# Exploring a minibinder for Mini-ribonuclease 3

The target is Mini-ribonuclease 3 from Cohnella.

Target sequence: MTELRTNVPPPPVIAPELPPDQPVNLLNPIVLAYVGDAVFEVYIRQRLIASASRKPHELHKAATRYVSAAAQARLLARWAPLLTEEEADIARRGRNAKSGSPPRNADPGDYRHATGLESLVGYLYYRGERERLEKLIGLAFEPEETKPEGSA

Starting binder: ENFEDADELSRALDRMDVEEELERYQDRVRDYFDELAEREGSEEATVDLNRLQRRINILLRYQFDQRQRRRQ

All structures and outcomes here are computed predictions, untested by experiment.

## Round 1: What does Arg30Leu/Asp31Ser/Arg51Gln do?

Prediction: It underperforms the starting design in silico, so that design remains the template, the best so far and the basis for further substitutions.

In the template's second helix, Arg30 and Asp31 both engage target Arg104, while Arg51 in the third helix forms salt bridges with target Asp37 and Glu41. The variant cannot be placed reliably on the target. Lost charge pairing is a plausible cause, though no single substitution can be blamed.

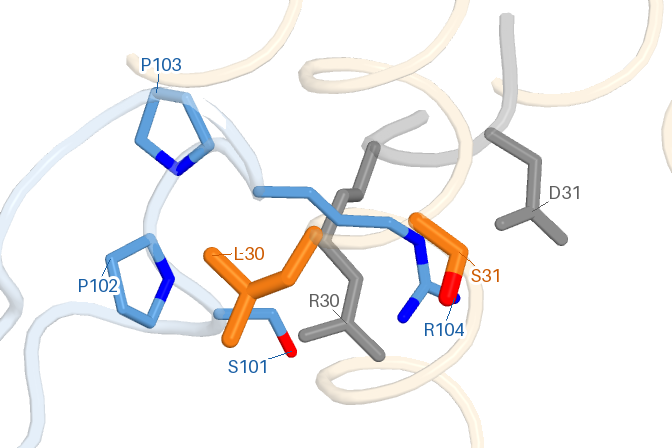
Arg30Leu/Asp31Ser overlaid on the template's pose near target Ser101 and Arg104, with old side chains gray, new ones orange and target residues blue. The close-ups each come from a single predicted structure, whose polar contacts are dashed; a bond that most other predictions lack is treated as absent in the text.

## Round 2: How does Gln26Thr/Arg54His/Leu59Val fare?

Prediction: This trio is predicted to be damaging.

Binder Gln26 and Leu59 have little contact with the target, but Arg54 rests against target Tyr111 and pairs with Glu118. Histidine is shorter and mostly uncharged, so it may fail to keep that salt bridge. The variant's own contacts are uncertain.

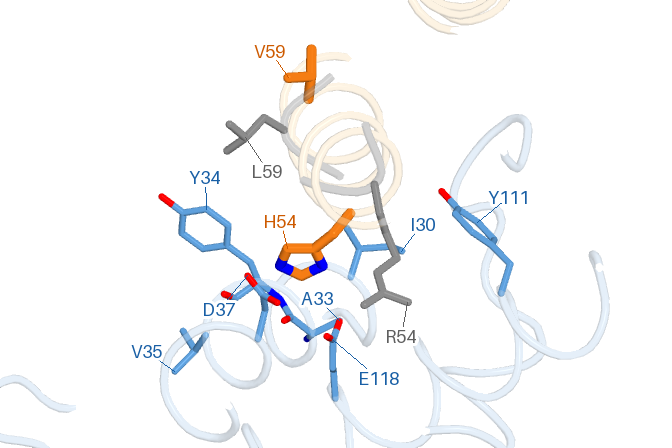
Arg54His/Leu59Val overlaid on the template's pose, with target Tyr34, Tyr111 and Glu118.

## Round 3: What about Arg30Lys/Glu44Pro/Arg61Lys?

Prediction: The variant is predicted to bind more weakly.

No dependable binding arrangement emerges. Both lysines preserve positive charge, whereas proline replaces a glutamate that lies against target Lys61. Proline could also disturb the binder's third helix, but its effect cannot be separated from the others.

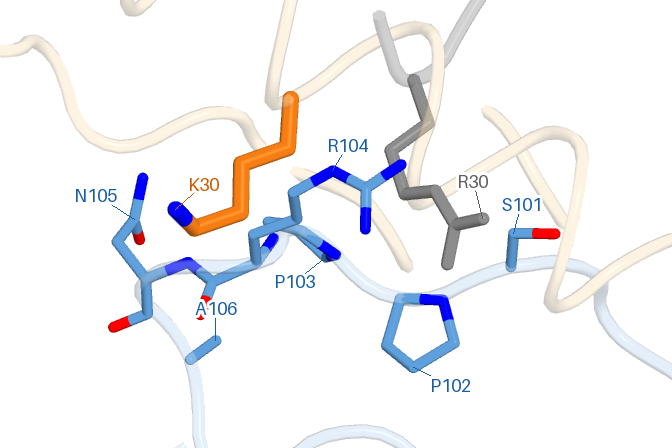
Arg30Lys overlaid on the template's pose beside target Ser101 through Ala106.

## Round 4: What comes of Asp31Leu/Asp34Leu?

Prediction: The result is a predicted loss.

Both binder aspartates form salt bridges with target Arg104, and Asp34 also hydrogen-bonds to its backbone. Leucine can do neither, which may explain why the variant finds no convincing position on the target.

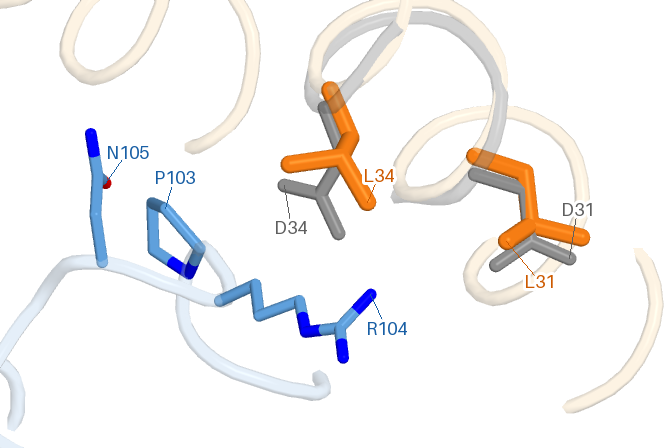
Asp31Leu/Asp34Leu beside target Pro103, Arg104 and Asn105.

## Round 5: How does Gln26Glu/Asn50Ser/Asn57Val compare?

Prediction: It underperforms the template in silico.

Binder Asn50 hydrogen-bonds to target Asn105, and binder Asn57 to target Tyr111 and the Ser101 backbone. Serine has less reach, and valine's side chain cannot hydrogen-bond. The hold on this target loop probably suffers, although the new geometry is unresolved.

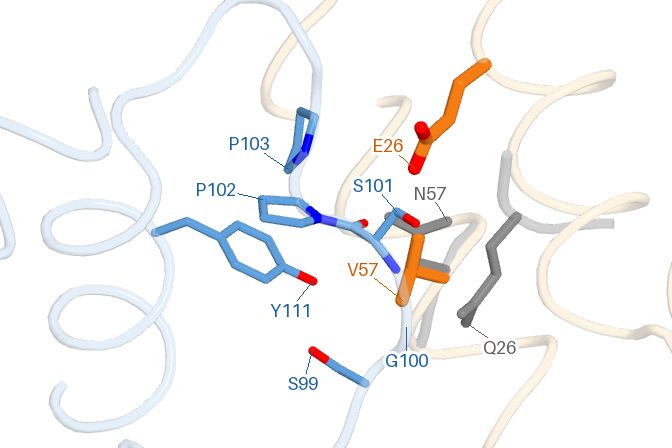
Gln26Glu/Asn57Val near target Gly100, Ser101 and Tyr111.

## Round 6: What happens with Glu19Asp/Arg30Tyr/Arg61Glu?

Prediction: Weaker binding is expected.

Binder Glu19 and Arg61 only graze the target, while Arg30 lies against target Ser101 and Arg104. A rigid aromatic ring might fit poorly there, but without a trustworthy model of the complex, the cause stays open.

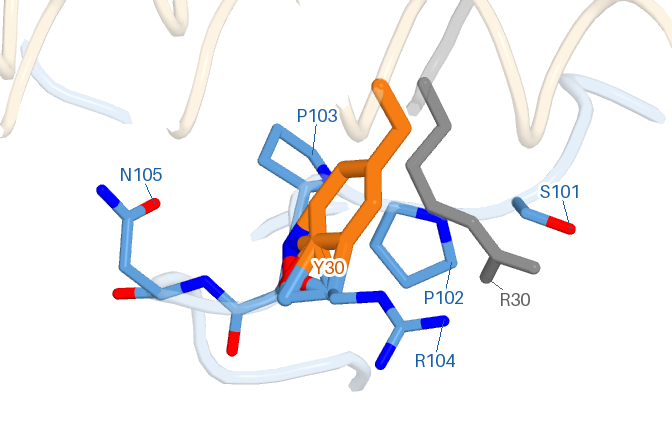
Arg30Tyr alongside target Ser101 through Asn105.

## Round 7: What does Asp34Glu/Asn50Leu change?

Prediction: The pair is predicted to be damaging.

Glutamate keeps the charge facing target Arg104 but extends it by one carbon. Leucine removes the amide that bonds to target Asn105. Either could upset the fit to the loop, and the variant's placement is too uncertain to tell which.

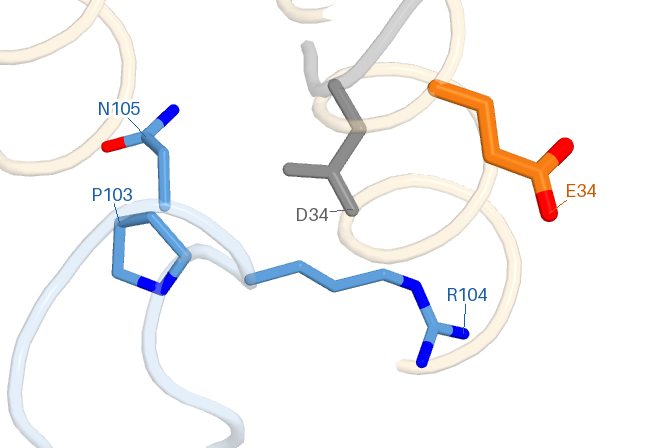
Asp34Glu overlaid on the template's pose near target Pro103, Arg104 and Asn105.

## Round 8: Where does Asn50Asp/Asn57Val lead?

Prediction: It leads to a predicted loss.

The variant has no well-defined bound position. Aspartate resembles asparagine in shape but lacks its side-chain hydrogen-bond donor, and valine again removes the group linking target Ser101 and Tyr111. At least one of these binder amides appears to matter.

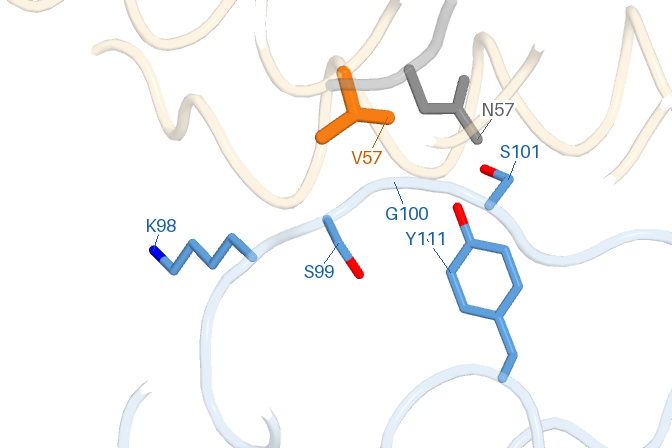
Asn57Val overlaid on the template's pose, with target Gly100, Ser101 and Tyr111.

## Round 9: How does Gln26Thr/Arg30Tyr/Asn50Glu perform?

Prediction: This design underperforms in silico.

All three binder positions face the target loop running from Ser99 to Asn105. Changing their shapes and charges together may spoil the match, including the contact between binder Asn50 and target Pro103. No replacement contacts can be assigned reliably.

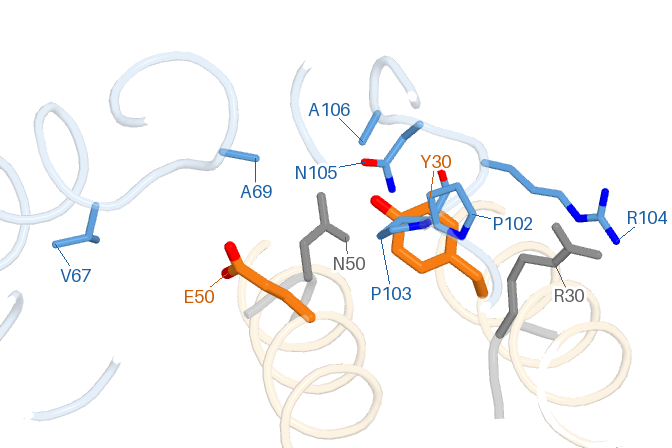
Arg30Tyr/Asn50Glu overlaid on the template's pose near target Pro103, Arg104 and Asn105.

## Round 10: What is the effect of Asp31Trp/Tyr62Trp?

Prediction: The variant is predicted to bind more weakly, leaving the starting design as the template.

One tryptophan removes a charge partner of target Arg104, and the other enlarges the ring that meets target Val31. Lost charge or added bulk could explain why no clear binding mode appears.

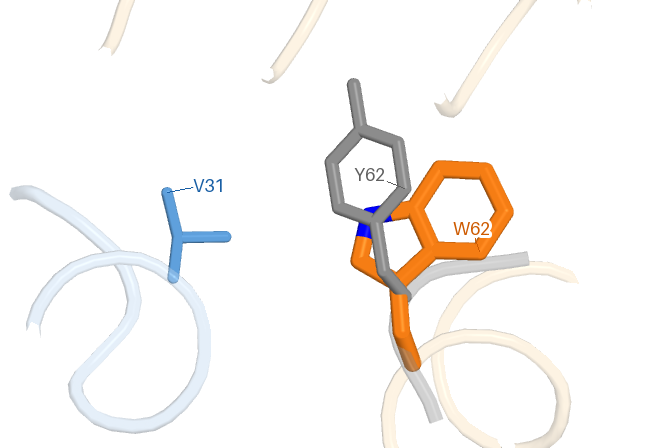
Tyr62Trp next to target Val31.

## Round 11: What about Gln26Glu/Leu36Arg/Tyr62Phe?

Prediction: This combination outperforms in silico, and all three substitutions enter the template.

Where binder Tyr62 touched only target Val31, Phe62 nestles against Ile30, Val31 and Tyr34. Dropping the hydroxyl plausibly suits this hydrophobic patch. Binder Glu26 also settles against target Gly100, which glutamine only brushed, while Arg36 makes no lasting target contact. The credit belongs to the three as a group.

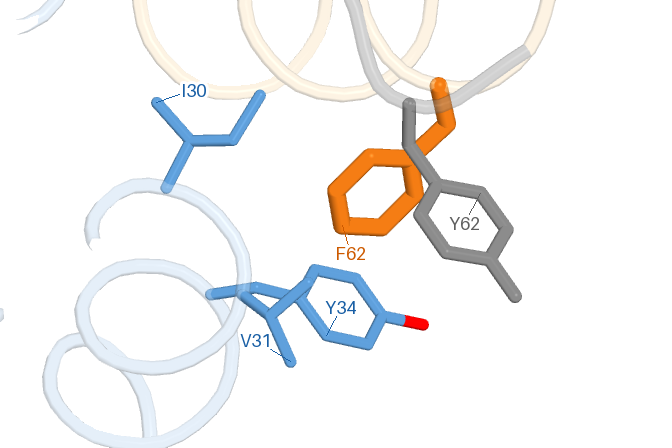
Tyr62Phe with target Ile30, Val31 and Tyr34.

## Round 12: How does Asp34Glu/Arg54Lys/Arg61Glu fare?

Prediction: It is predicted to be severely damaging.

In the new template, Asp34 pairs with target Arg104, Arg54 engages target Gln72, Tyr111 and Glu118, and Arg61 leans on target Lys98. The variant no longer docks convincingly, even though two substitutions conserve charge. Asp34Glu also featured in round 7's loss, making side-chain length there a suspect.

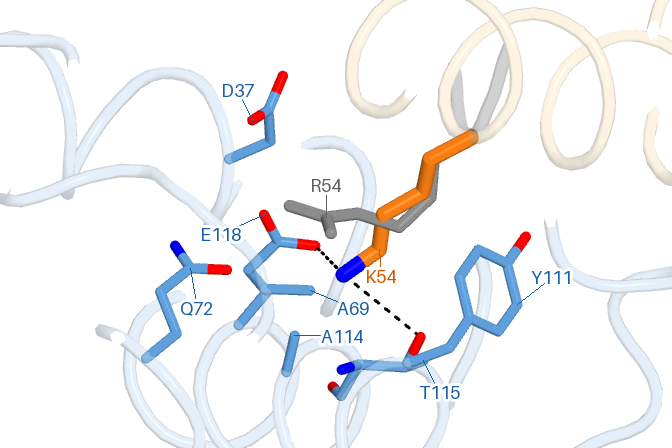
Arg54Lys among target Gln72, Tyr111, Thr115 and Glu118.

## Round 13: What does Asp27Tyr/Arg54Lys do?

Prediction: The pair is predicted to be tolerated, performing about as well as the template, which is kept.

Binder Tyr27 gives up aspartate's hydrogen bond to target Ser101. Binder Lys54 retains the contact with target Tyr111 and the Glu118 salt bridge, trading a hydrogen bond to Gln72 for one to Thr115. Lysine alone therefore seems unlikely to explain round 12.

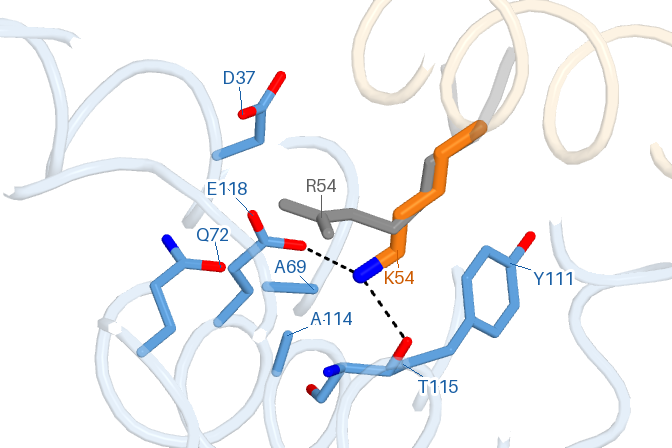
Arg54Lys with target Gln72, Tyr111, Thr115 and Glu118.

## Round 14: What comes of Met16Ile/Val18Thr/Arg61Glu?

Prediction: The variant is predicted to bind more tightly and becomes the template.

Binder loop positions 16 and 18 have no persistent target contact before or after. Glu61 keeps arginine's contact with target Lys98 and adds Ser99. Elsewhere, binder Arg30 now meets target Pro103, and binder Asp65 hydrogen-bonds to target Asn28.

A negative charge may suit the neighborhood of Lys98, although no salt bridge is modelled. Arg61Glu also appeared in the losses of rounds 6 and 12, so its companions evidently matter.

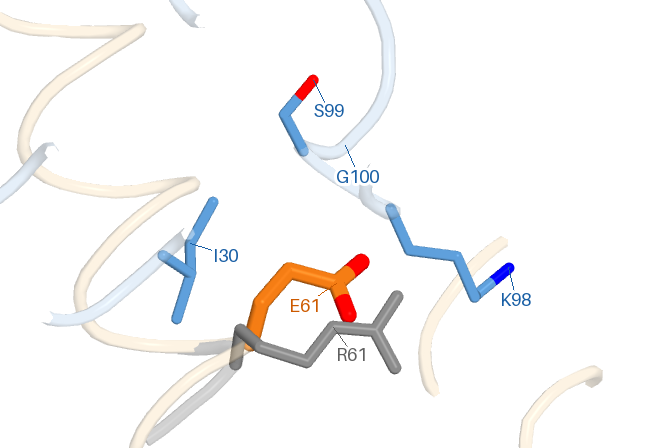
Arg61Glu near target Ile30, Lys98 and Ser99.

## Round 15: How does Asp27Gly/Val47Ile/Arg54Val compare?

Prediction: The outcome is a large predicted loss.

Valine at binder position 54 cannot pair with target Glu118 as arginine and lysine do. Glycine removes the side chain that bonds to target Ser101 and may loosen the binder's second helix, while isoleucine adds bulk beside target Thr64 and Ser68. Any of these could contribute, and no credible complex is available to distinguish them.

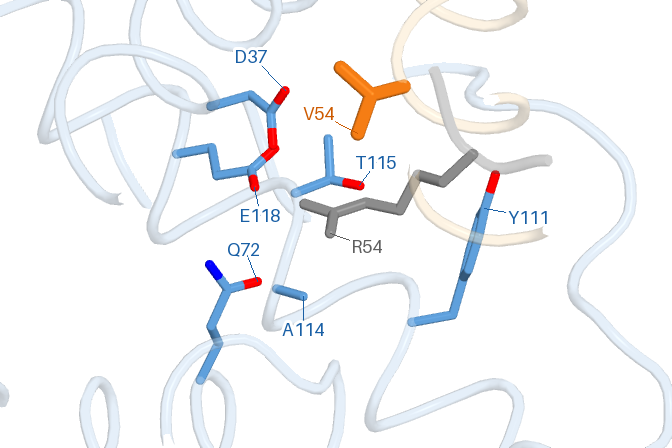
Arg54Val overlaid on the template's pose near target Tyr111, Ala114 and Glu118.

## Round 16: What happens with Asp48Leu/Asn57Leu/Glu61Tyr?

Prediction: Binding is predicted to be much weaker.

Binder Leu48 loses the hydrogen bond to target His60. Leu57 still touches target Gly100 but forfeits the bonds to Ser101 and Tyr111. Binder Glu23 also loses its salt bridge to target Lys98, and binder Asp27 its bond to target Ser101.

In return, binder Tyr61 adds contact with target Gly100, and binder Glu26 gains hydrogen bonds to target Ser101. These apparently cannot make up for the original polar network.

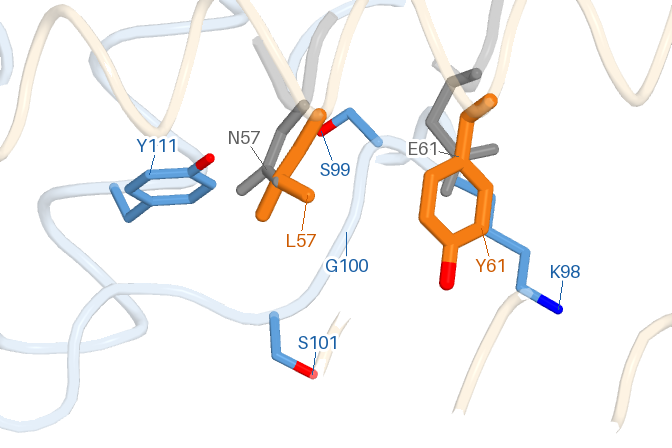
Asn57Leu/Glu61Tyr beside target Lys98 through Ser101 and Tyr111.

## Round 17: What is the effect of Ala6Pro/Arg54Lys?

Prediction: The pair is predicted to be advantageous, and both substitutions join the template.

Binder Lys54 preserves the interactions with target Tyr111 and Glu118, leaves Gln72 and Ala114, and both touches and hydrogen-bonds to Thr115. Position 6, in the binder's first helix, has no stable target contact either way. Lysine may fit this site well, but it came with no overall gain in round 13, so proline could share the credit.

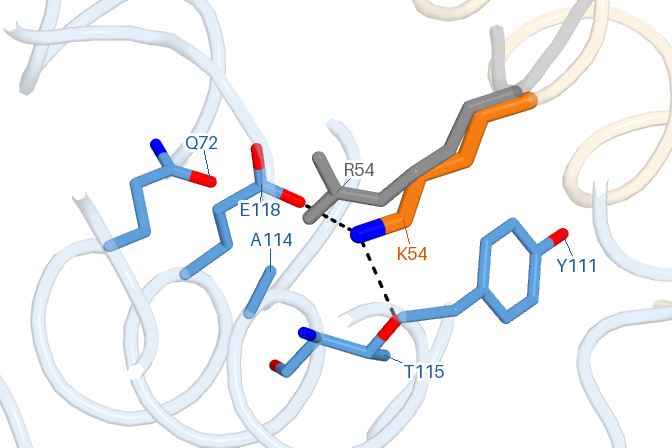
Arg54Lys near target Tyr111, Ala114, Thr115 and Glu118.

## Round 18: How does Glu44Arg/Leu59Phe/Glu61Ile perform?

Prediction: It underperforms in silico, and the template stands.

Binder Arg44 loses glutamate's hydrogen bond to target His60 and brings a positive charge against target Lys61. Phe59 lacks leucine's contact with target Tyr34, and Ile61 keeps target Ser99 but loses Lys98. Each substitution gives something up, so all three may contribute.

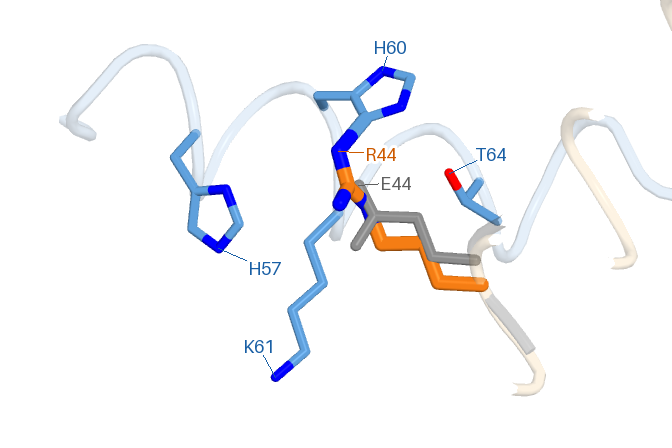
Glu44Arg beside target His57, His60, Lys61 and Thr64.

## What this target wants from a binder

The best design comes from round 17 and far outperforms the start in silico. It carries Ala6Pro/Met16Ile/Val18Thr/Gln26Glu/Leu36Arg/Arg54Lys/Arg61Glu/Tyr62Phe.

Final binder: ENFEDPDELSRALDRIDTEEELERYEDRVRDYFDERAEREGSEEATVDLNRLQKRINILLEFQFDQRQRRRQ

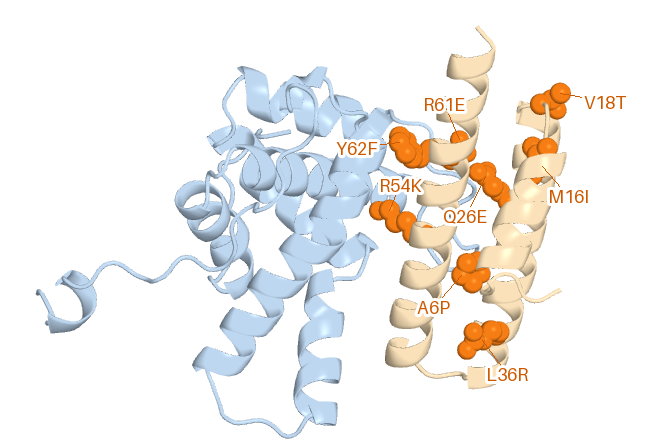
The whole final complex, with the target pale blue, the binder pale orange and side chains that differ from the start as orange spheres.

The predictions favor an interface carried mainly by the binder's third helix, with positive side chains facing the target's acids. Binder Arg51 pairs with target Asp37 and Glu41, Arg55 with target Asp37, and Lys54 with target Glu118, a role arginine can also fill. Acidic residues are favored where binder Glu44 and Asp48 meet target His60 and, more tentatively, where Glu61 meets target Lys98.

Along the target loop from Gly100 to Asn105, the models favor polar partners. These are the amides of binder Asn50, Gln53 and Asn57, supported from the second helix by Asp27, Arg30, Asp31 and Asp34. Hydrophobic side chains fit elsewhere: binder Val47 lies against target Thr64 and Ser68, and binder Ile58, Leu59 and Phe62 cover target Ile30, Val31 and Tyr34. In the final model, Phe62 retains only its Val31 contact.

The predictions argue against removing the positive charge at binder positions 51 or 54, replacing Asn50 or Asp34, or putting hydrophobic residues at 31, 48 or 57. Because every round combines substitutions, each of these preferences is an inference. Together they favor preserving the polar network while fitting nonpolar side chains to the target's hydrophobic patch.